Researcher: The target is a DUF4189 domain-containing protein from Rhodobacterales, and the site is made mostly of loops. Its sequence is: MLFRFVLAALAAGTVSARAEAPDFHQIPFLSDAASASVQRDYERVRCKQTYMVAVSPNGHWASRCSGNKLSSAITSAVLQKCEHSAGQPCGLAIAKGRNLPDWRAVSSLVYAETVSPETIPFVAGLRGRDVVARYTAARRNKALALSRNGAWGYASGRLTMREAEQAALSKCEENDGNRMRCFLYASGNEVVFGPETDIYPER

The starting nanobody, numbered sequentially along its chain, is: QVQLQESGGGLVQAGGSLRLSCAASGSLDIFQSMGWYRQAPGKQRELVAVIGKGVTAYADSVKGRFTISRDNAKNTVYLQMDSLRPEDTAVYYCNANGKDPYGVSYWGQGTQVTVSS

In silico complex, binder last:
């Protein structure tokens, strides 16, 4: 049985490096079934060289890859997608199609000044783009509320900003479907979400 | 229903030590991971330390100073905090994540740690 090493390149210069698949059983916090699911996802995608996986201590995970090259936006998207599913911070376990040696939780939250599909947390992908497009087009007074479960609600055309904010929170909480409180993300055109925003209401 | 109770918080001088405890109302074997989070005034809750499924991990800001451990016989997880700094001042929350389905998460009520200069 031949070993999968690049030893011949040093000795004779004739053996090419072999493809390096990640070891899915080394991904922290995943059950055996979840590890198998990551393996199937990896085997299905075409962009293996940019494949990345984020995982949370509660066993939730998300993956993403890009056909071209990695960017901080793509890394942020996979971390936020994982955090959205988990309700807790995630960390990368696979990057560039390879296991990472040290897992750690990474901040996935961005404190933007204006509402943008690239920076809106918790409402990932097409849903995030859709809610930002709708909100951007909406008439003043307007407000947008989110939950860490990815629920959202906005109100527009109100007589006062306070009325818009209260209505946005109410609509978001109706849409959340669980016990989490929503938080204000934007008032008017300004993002009011910051480091002091409580997105983990535990009481 | 699982309950988590934190203890061991308090006021301590910089450079000092504290040991936080998190007692679970039942066996720790129902959890795939347990950990400590903290939230300082004006900041979001952050992971401090986590243990489970052959992994022990720490935030960069506490690595080398804090140690997480568990005692299955006492159904308790500990956070040993050494070389404390004023920036470690926060409410510390115990967290435990169930195995199935999708790791139902449990949280304690929190314990205050205040580090004075």
């Amino acid at each position: 049985m031949l070993f999968r090493f690049v030893l011949a390149a040093l000795a004779a210069g004739t053996v090419s490096a072999r493809a390096e698949a990640p070891d899915f059983h080394q991904i922290p916090f995943l059950s055996d079934a979840a590890s198998a699911s990551v393996q199937r996802d990896y085997e299905r995608v075409r962009c293996k060289q940019t494949y990345m996986v984020a995982v949370s201590p509660n066993g939730h995970w998300a993956s993403r890859c890009s056909g071209n090259k990695l960017s901080s936006a793509i890394t942020s998207a996979v971390l936020q997608k994982c955090e959205h599913s988990a309700g807790q911070p995630c960390g990368l376990a696979i990057a560039k199609g390879r296991n990472l040696p040290d897992w750690r939780a990474v901040s996935s939250l961005v404190y933007a000044e204006t509402v943008s599909p690239e920076t809106i947390p918790f409402v990932a992908g097409l849903r995030g783009r859709d809610v930002v497009a709708r909100y951007t087009a909406a008439r003043r007074n307007k407000a947008l509320a989110l939950s860490r479960n990815g629920a959202w609600g906005y109100a527009s055309g109100r007589l006062t900003m306070r009325e818009a904010e209260q209505a946005a929170l109410s609509k978001c909480e109706e849409n959340d479907g669980n016990r989490m409180r929503c938080f204000l993300y934007a008032s008017g055109n300004e993002v009011v979400f910051g480091p002091e925003t409580d997105i983990y209401p535990e009481r | 229903q699982v309950q988590l109770q934190e203890s061991g918080g308090g006021l301590v001088q910089a450079g000092g030590s504290l040991r936080l405890s998190c007692a679970a109302s039942g066996s720790l074997d129902i959890f795939q991971s347990m950990g400590w989070y903290r939230q300082a005034p004006g900041k979001q809750r952050e992971l401090v330390a986590v243990i489970g499924k052959g992994v022990t991990a720490y935030a960069d800001s506490v690595k080398g100073r804090f140690t997480i451990s568990r005692d299955n016989a006492k159904n308790t997880v500990y956070l040993q905090m050494d070389s404390l700094r004023p920036e470690d001042t926060a409410v510390y929350y115990c967290n435990a994540n169930g195995k199935d389905p999708y790791g139902v998460s449990y949280w304690g009520q929190g314990t205050q740690v205040t580090v004075s200069s």

Modeller: Every structure and effect here comes from a computational prediction of the interface, not from measurement. Each round is compared with the parent sequence, the best design so far.

Researcher: Binder Ala57, in CDR2, rests against target Trp103. Is A57S predicted to engage the target more strongly?

Modeller: Yes, more strongly, and it is kept. Serine retains that contact and hydrogen-bonds to the Trp103 backbone, probably helping by adding a polar anchor with little bulk.

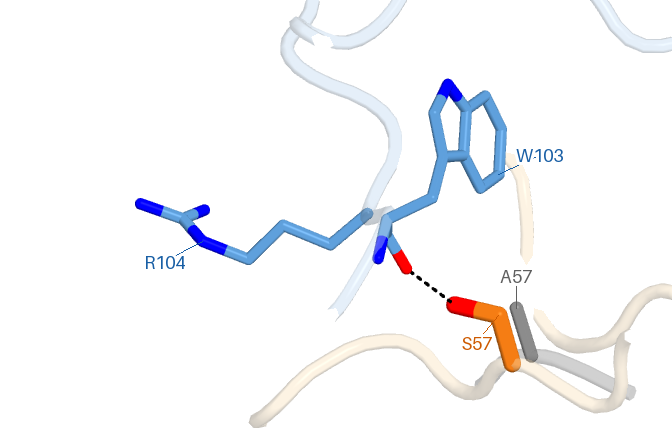
A57S beside target Trp103 and Arg104, with the old side chain gray, the new one orange and target residues blue. Here and below, any dashes link polar atoms that lie close in one sampled model; some don't hold up in repeat predictions, and the text doesn't count them.

Researcher: Binder Gln32, in CDR1, hydrogen-bonds to target Asn58's backbone, and Ser105, in CDR3, to target Gln88. Does Q32S with S105D make a better or worse predicted binder?

Modeller: A worse one. Asp105 bonds to target Asn58 and Gln88, but Ser32 only grazes target Phe29 and Pro57. Lost reach at 32 may be responsible, though neither change is isolated.

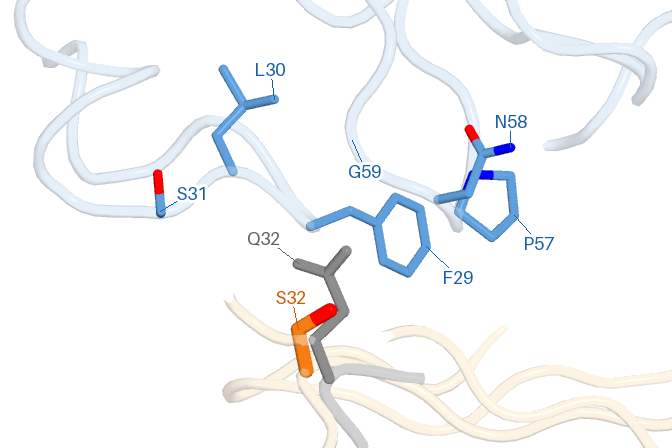
Q32S near target Phe29, Pro57 and Asn58.

Researcher: Binder Pro101, in CDR3, brushes target Ser31, Ala34 and Asn58 through His60. Is modelled binding diminished by P101I?

Modeller: No, it is about the same, so the parent sequence stays. Isoleucine finds no lasting contact, suggesting this position contributes little.

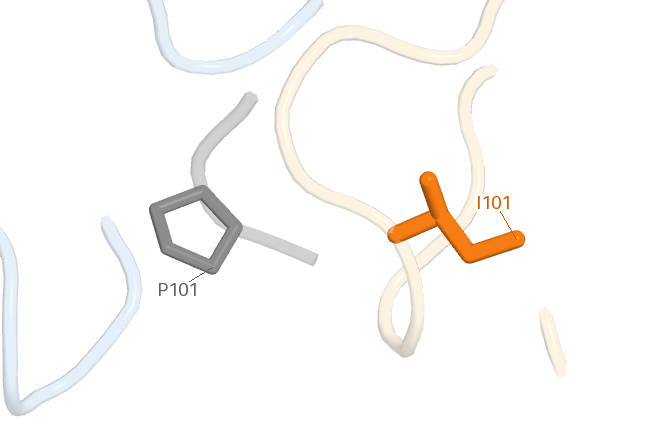
P101I, with the old binder laid onto the new pose and no target residue close enough to draw.

Researcher: Binder Ser57 bonds to target Trp103, and binder Ser105 to target Gln88. Is S57Y with S105V predicted to be better, worse or the same?

Modeller: Far worse, with no reliable placement of the binder. Tyrosine may crowd Trp103, and valine's side chain cannot hydrogen-bond; either could matter.

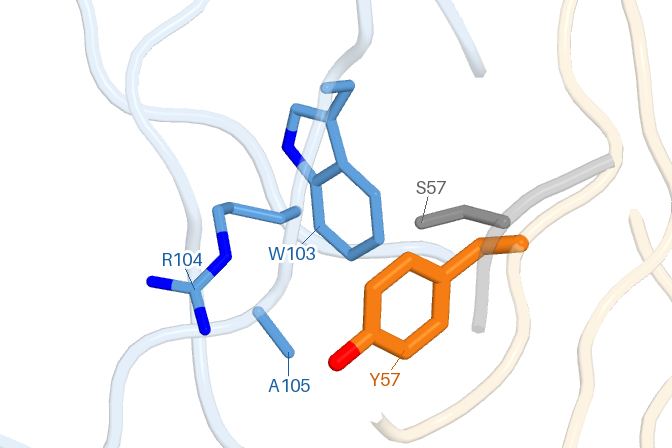
S57Y beside target Trp103, Arg104 and Ala105.

Researcher: Binder Asn97, in CDR3, lies against target Pro57 and Asn58 and bonds to Gln88, while binder Pro101 skims the surface. Is N97D with P101G a predicted improvement or regression?

Modeller: A large regression, leaving no trustworthy pose. Burying a charge at 97 could be costly, and glycine could loosen the loop.

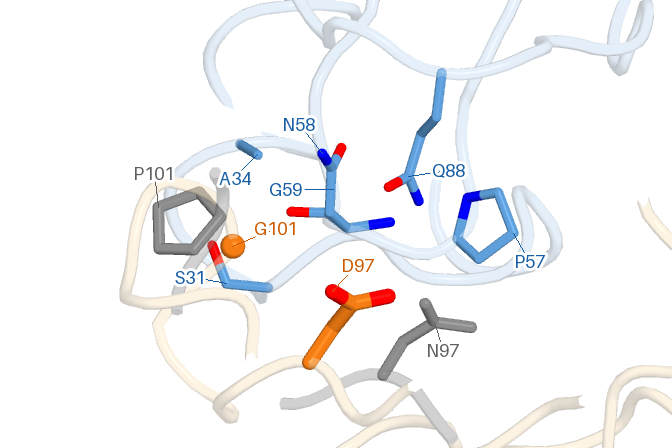
N97D and P101G near target Pro57, Asn58 and Gln88.

Researcher: Next to the lightly engaged binder Pro101, Tyr102 leans on target His60. Should P101K with Y102P engage the target more strongly?

Modeller: No, about as strongly in the prediction, so neither is kept. Lys101 has no steady partner. Pro102 meets target Gly59, and the backbones of binder Pro102 and Gly103 bond to His60, but binder Trp107 leaves target Gln88. Gains and losses may cancel.

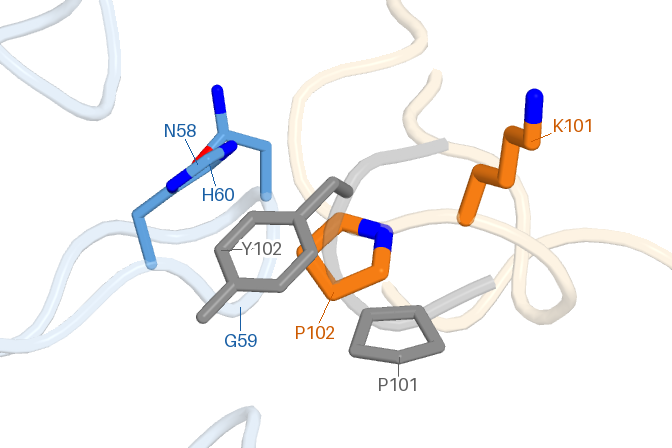
P101K and Y102P near target Asn58, Gly59 and His60, with the old binder laid onto the new pose.

Researcher: Binder Gln32 bonds to target Asn58, and binder Tyr102 touches target His60. Does Q32R with Y102P make a better or worse modelled binder?

Modeller: A better one, and both carry forward. The pose shifts: Arg32 bonds to the backbones of target Phe29 and Asn58 and lies along Asn58 and Gly59, while Pro102 also meets Gly59. Arginine's length and hydrogen-bond donors suit backbone carbonyls, a plausible explanation, though proline may contribute.

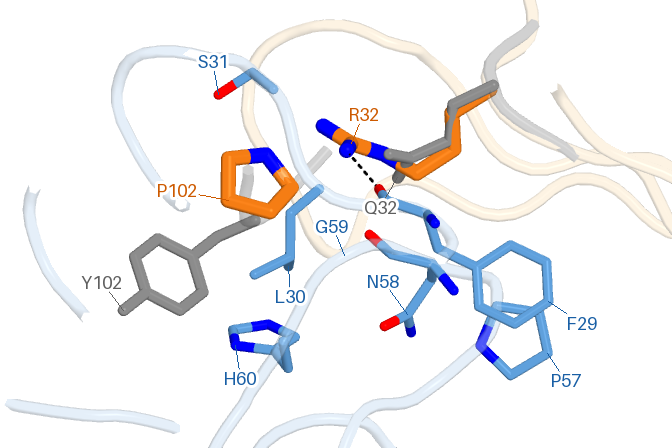
Q32R and Y102P near target Phe29, Asn58, Gly59 and His60, with the old binder laid onto the new pose.

Researcher: Binder Ser57 bonds to target Trp103, and Gly103, in CDR3, shares a backbone hydrogen bond with target Asn58. Is predicted binding diminished by S57P with G103R?

Modeller: Yes, diminished. Pro57 touches target Trp103 without the bond, and Arg103 only brushes target Asn58 and His60. Binder Arg32, Asn97 and Pro102 each lose an interaction too, suggesting a wider disturbance.

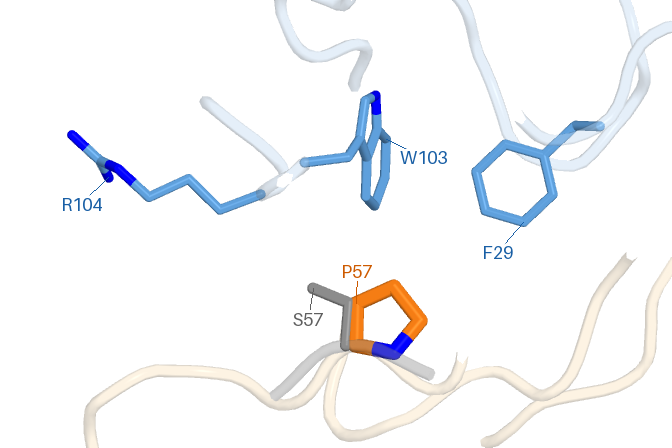
S57P beside target Phe29, Trp103 and Arg104.

Researcher: Binder Gly52, in CDR2, grazes target Phe29, and binder Ser105 bonds to target Gln88. Is G52V with S105L expected to be better, worse or the same?

Modeller: Far worse, and the pose is too uncertain to read. Valine may not fit where glycine does, and leucine removes the hydroxyl that Gln88 uses.

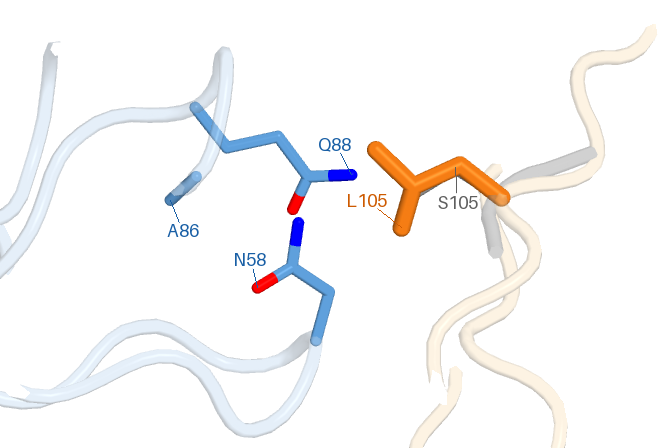
S105L near target Asn58, Ala86 and Gln88, with the variant laid onto the earlier pose.

Researcher: Binder Pro102 sits against target Gly59. Is P102Q a computed improvement or regression?

Modeller: Neither; it performs on par, and proline stays. The Gln102 backbone bonds to target His60 while binder Gly103 loses its bond to target Asn58, perhaps an even trade.

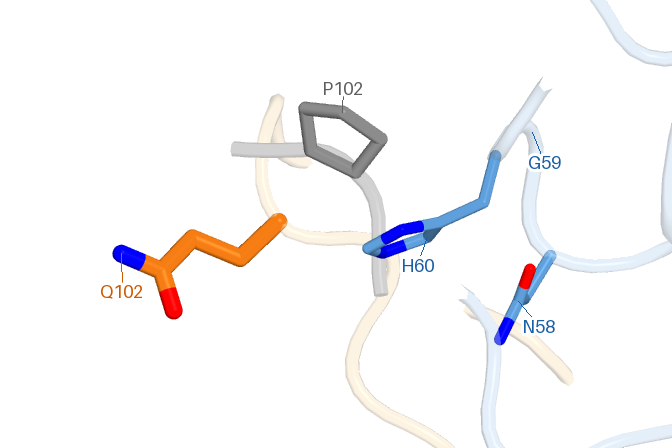
P102Q beside target Asn58, Gly59 and His60.

Researcher: Binder Ser57 and Ser105 bond to target Trp103 and Gln88 respectively. Is S57N with S105H predicted to engage more strongly?

Modeller: No, far less strongly, with no dependable pose. Both replacements can hydrogen-bond, so polarity alone seems insufficient; size and geometry probably matter.

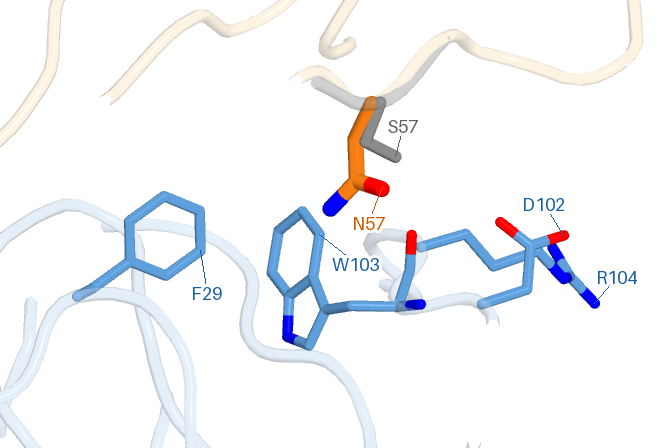
S57N near target Phe29, Trp103 and Arg104, with the variant laid onto the earlier pose.

Researcher: Binder Arg32 bonds to target Phe29 and Asn58. Its neighbour Ser33 nestles against target Phe29 and Pro57, bonding to the latter's backbone. Does R32S with S33D make a better or worse predicted binder?

Modeller: A far worse one, without a credible placement. The pair removes arginine's reach and puts a charge against a nonpolar patch, both plausibly harmful.

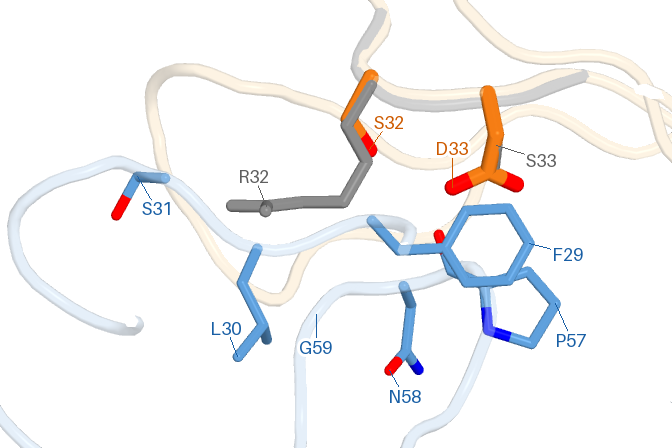
R32S and S33D near target Phe29, Pro57 and Asn58, with the variant laid onto the earlier pose.

Researcher: Besides making those bonds, binder Arg32 lies along target Asn58 and Gly59. Is computed binding diminished by R32S alone?

Modeller: Yes, diminished. Ser32 scarcely reaches target Phe29 and Pro57, and binder Pro102 leaves Gly59. This isolates arginine's advantage over serine, and the smaller loss suggests S33D adds harm of its own in the previous round.

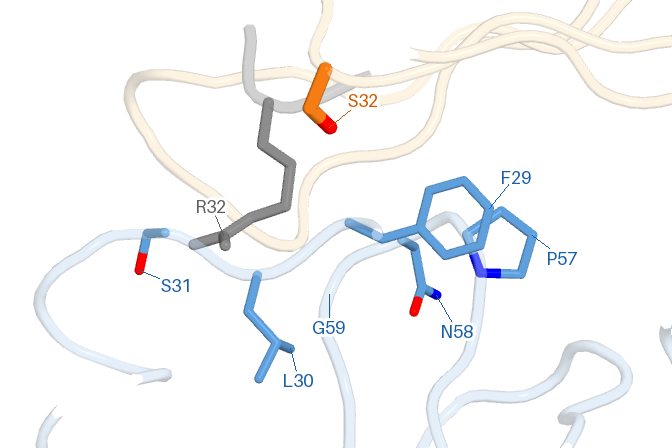
R32S beside target Phe29, Pro57, Asn58 and Gly59.

Researcher: Binder Val50, in CDR2, contacts target Phe29, Pro57 and Trp103, and binder Gly103 bonds to target Asn58. Is V50P with G103H modelled as better, worse or the same?

Modeller: Worse. Pro50 keeps valine's partners, and His103 bonds to Asn58's backbone and touches target His60. However, binder Arg32 loses its Asn58 bond and binder Pro102 leaves target Gly59, so the cost may be indirect.

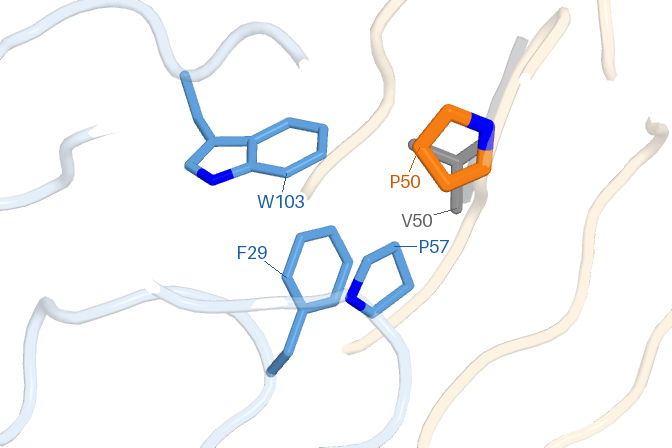
V50P among target Phe29, Pro57 and Trp103.

Researcher: Binder Gly103 and Ser105 bond to target Asn58 and Gln88 respectively. Is G103S with S105E a predicted improvement or regression?

Modeller: An improvement, and both are kept. Ser103 rests on Asn58, while Glu105 retains the Gln88 bond, forms a salt bridge with target Arg148 and touches target Met180. Binder Arg32 gains packing against target Phe29, and binder Gln44 a bond to target Pro195's backbone. Binder Tyr37 loses its Gln88 bond, and Pro102 its contact with target Gly59. Glutamate's reach to a positive charge is a likely reason, though the changes are not separated.

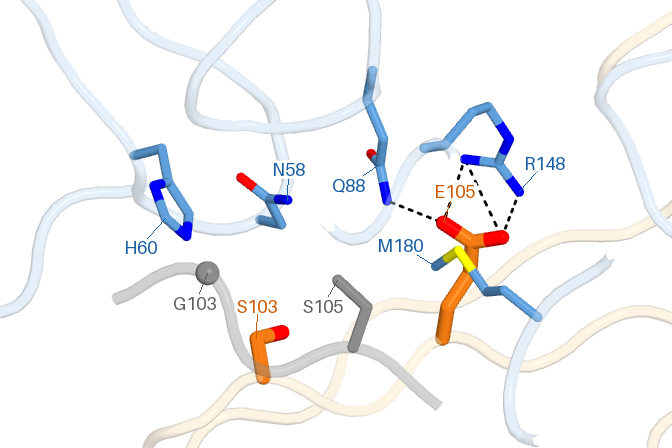
G103S and S105E near target Asn58, Gln88, Arg148 and Met180.

Researcher: Binder Val50 still sits among target Phe29, Pro57 and Trp103. Is V50I expected to engage more strongly?

Modeller: No, about as strongly, so valine stays. Isoleucine meets the same residues, while binder Gln44 loses its packing against target Pro195. The patch seems to tolerate the extra carbon without rewarding it.

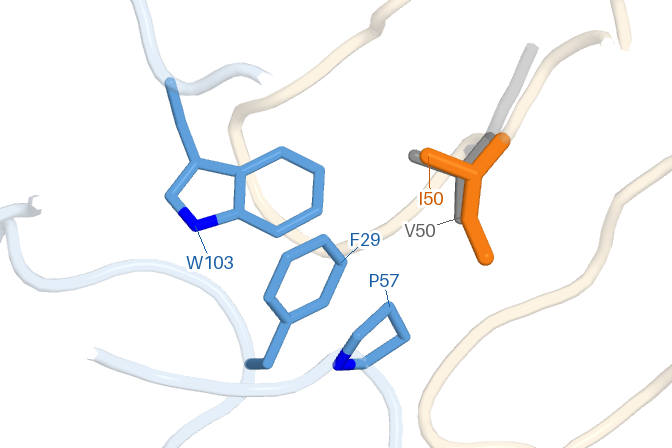
V50I among target Phe29, Pro57 and Trp103.

Researcher: Which design is best overall?

Modeller: The one carrying Q32R, A57S, Y102P, G103S and S105E. Its predicted binding is far better than the starting nanobody's, and its interface is confidently modelled: QVQLQESGGGLVQAGGSLRLSCAASGSLDIFRSMGWYRQAPGKQRELVAVIGKGVTSYADSVKGRFTISRDNAKNTVYLQMDSLRPEDTAVYYCNANGKDPPSVEYWGQGTQVTVSS

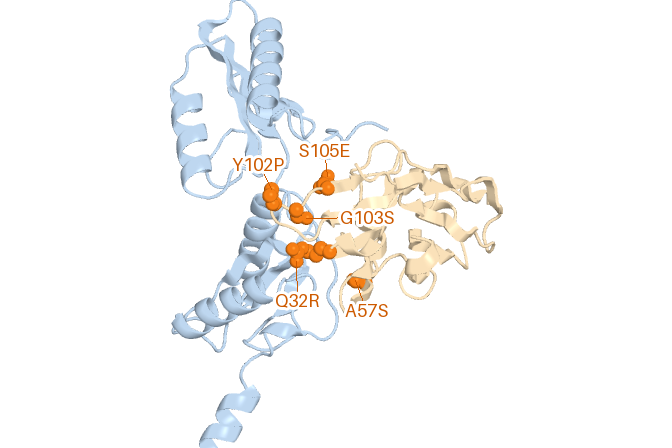
The final complex, with the target pale blue, the binder pale orange and side chains that differ from the start as orange spheres.

Researcher: What does this target want from a binder?

Modeller: The predictions favor a long hydrogen-bond donor, arginine, at binder position 32 to reach the target's loop backbone, and a small hydroxyl, serine, at 57 beside target Trp103. They also favor glutamate at 105, reaching target Gln88 and Arg148, in company with serine at 103.

Valine or isoleucine at binder 50 suits the nonpolar patch of target Phe29, Pro57 and Trp103, bordered by uncharged binder Ser33, Val55 and Asn97. The framework contributes contacts untested by these changes: binder Asp60 pairs with target Arg104, and binder Gln44, Arg45 and Trp107 meet the target's C-terminal loop. Binder positions 101 and 102 tolerate several side chains.

The predictions disfavor shortening 32 to serine. With less certainty, because the changes come in pairs, they also disfavor aspartate at 33 or 97, proline at 50 or 57, larger residues at 52 or 57, arginine or histidine at 103, and valine, leucine or histidine at 105.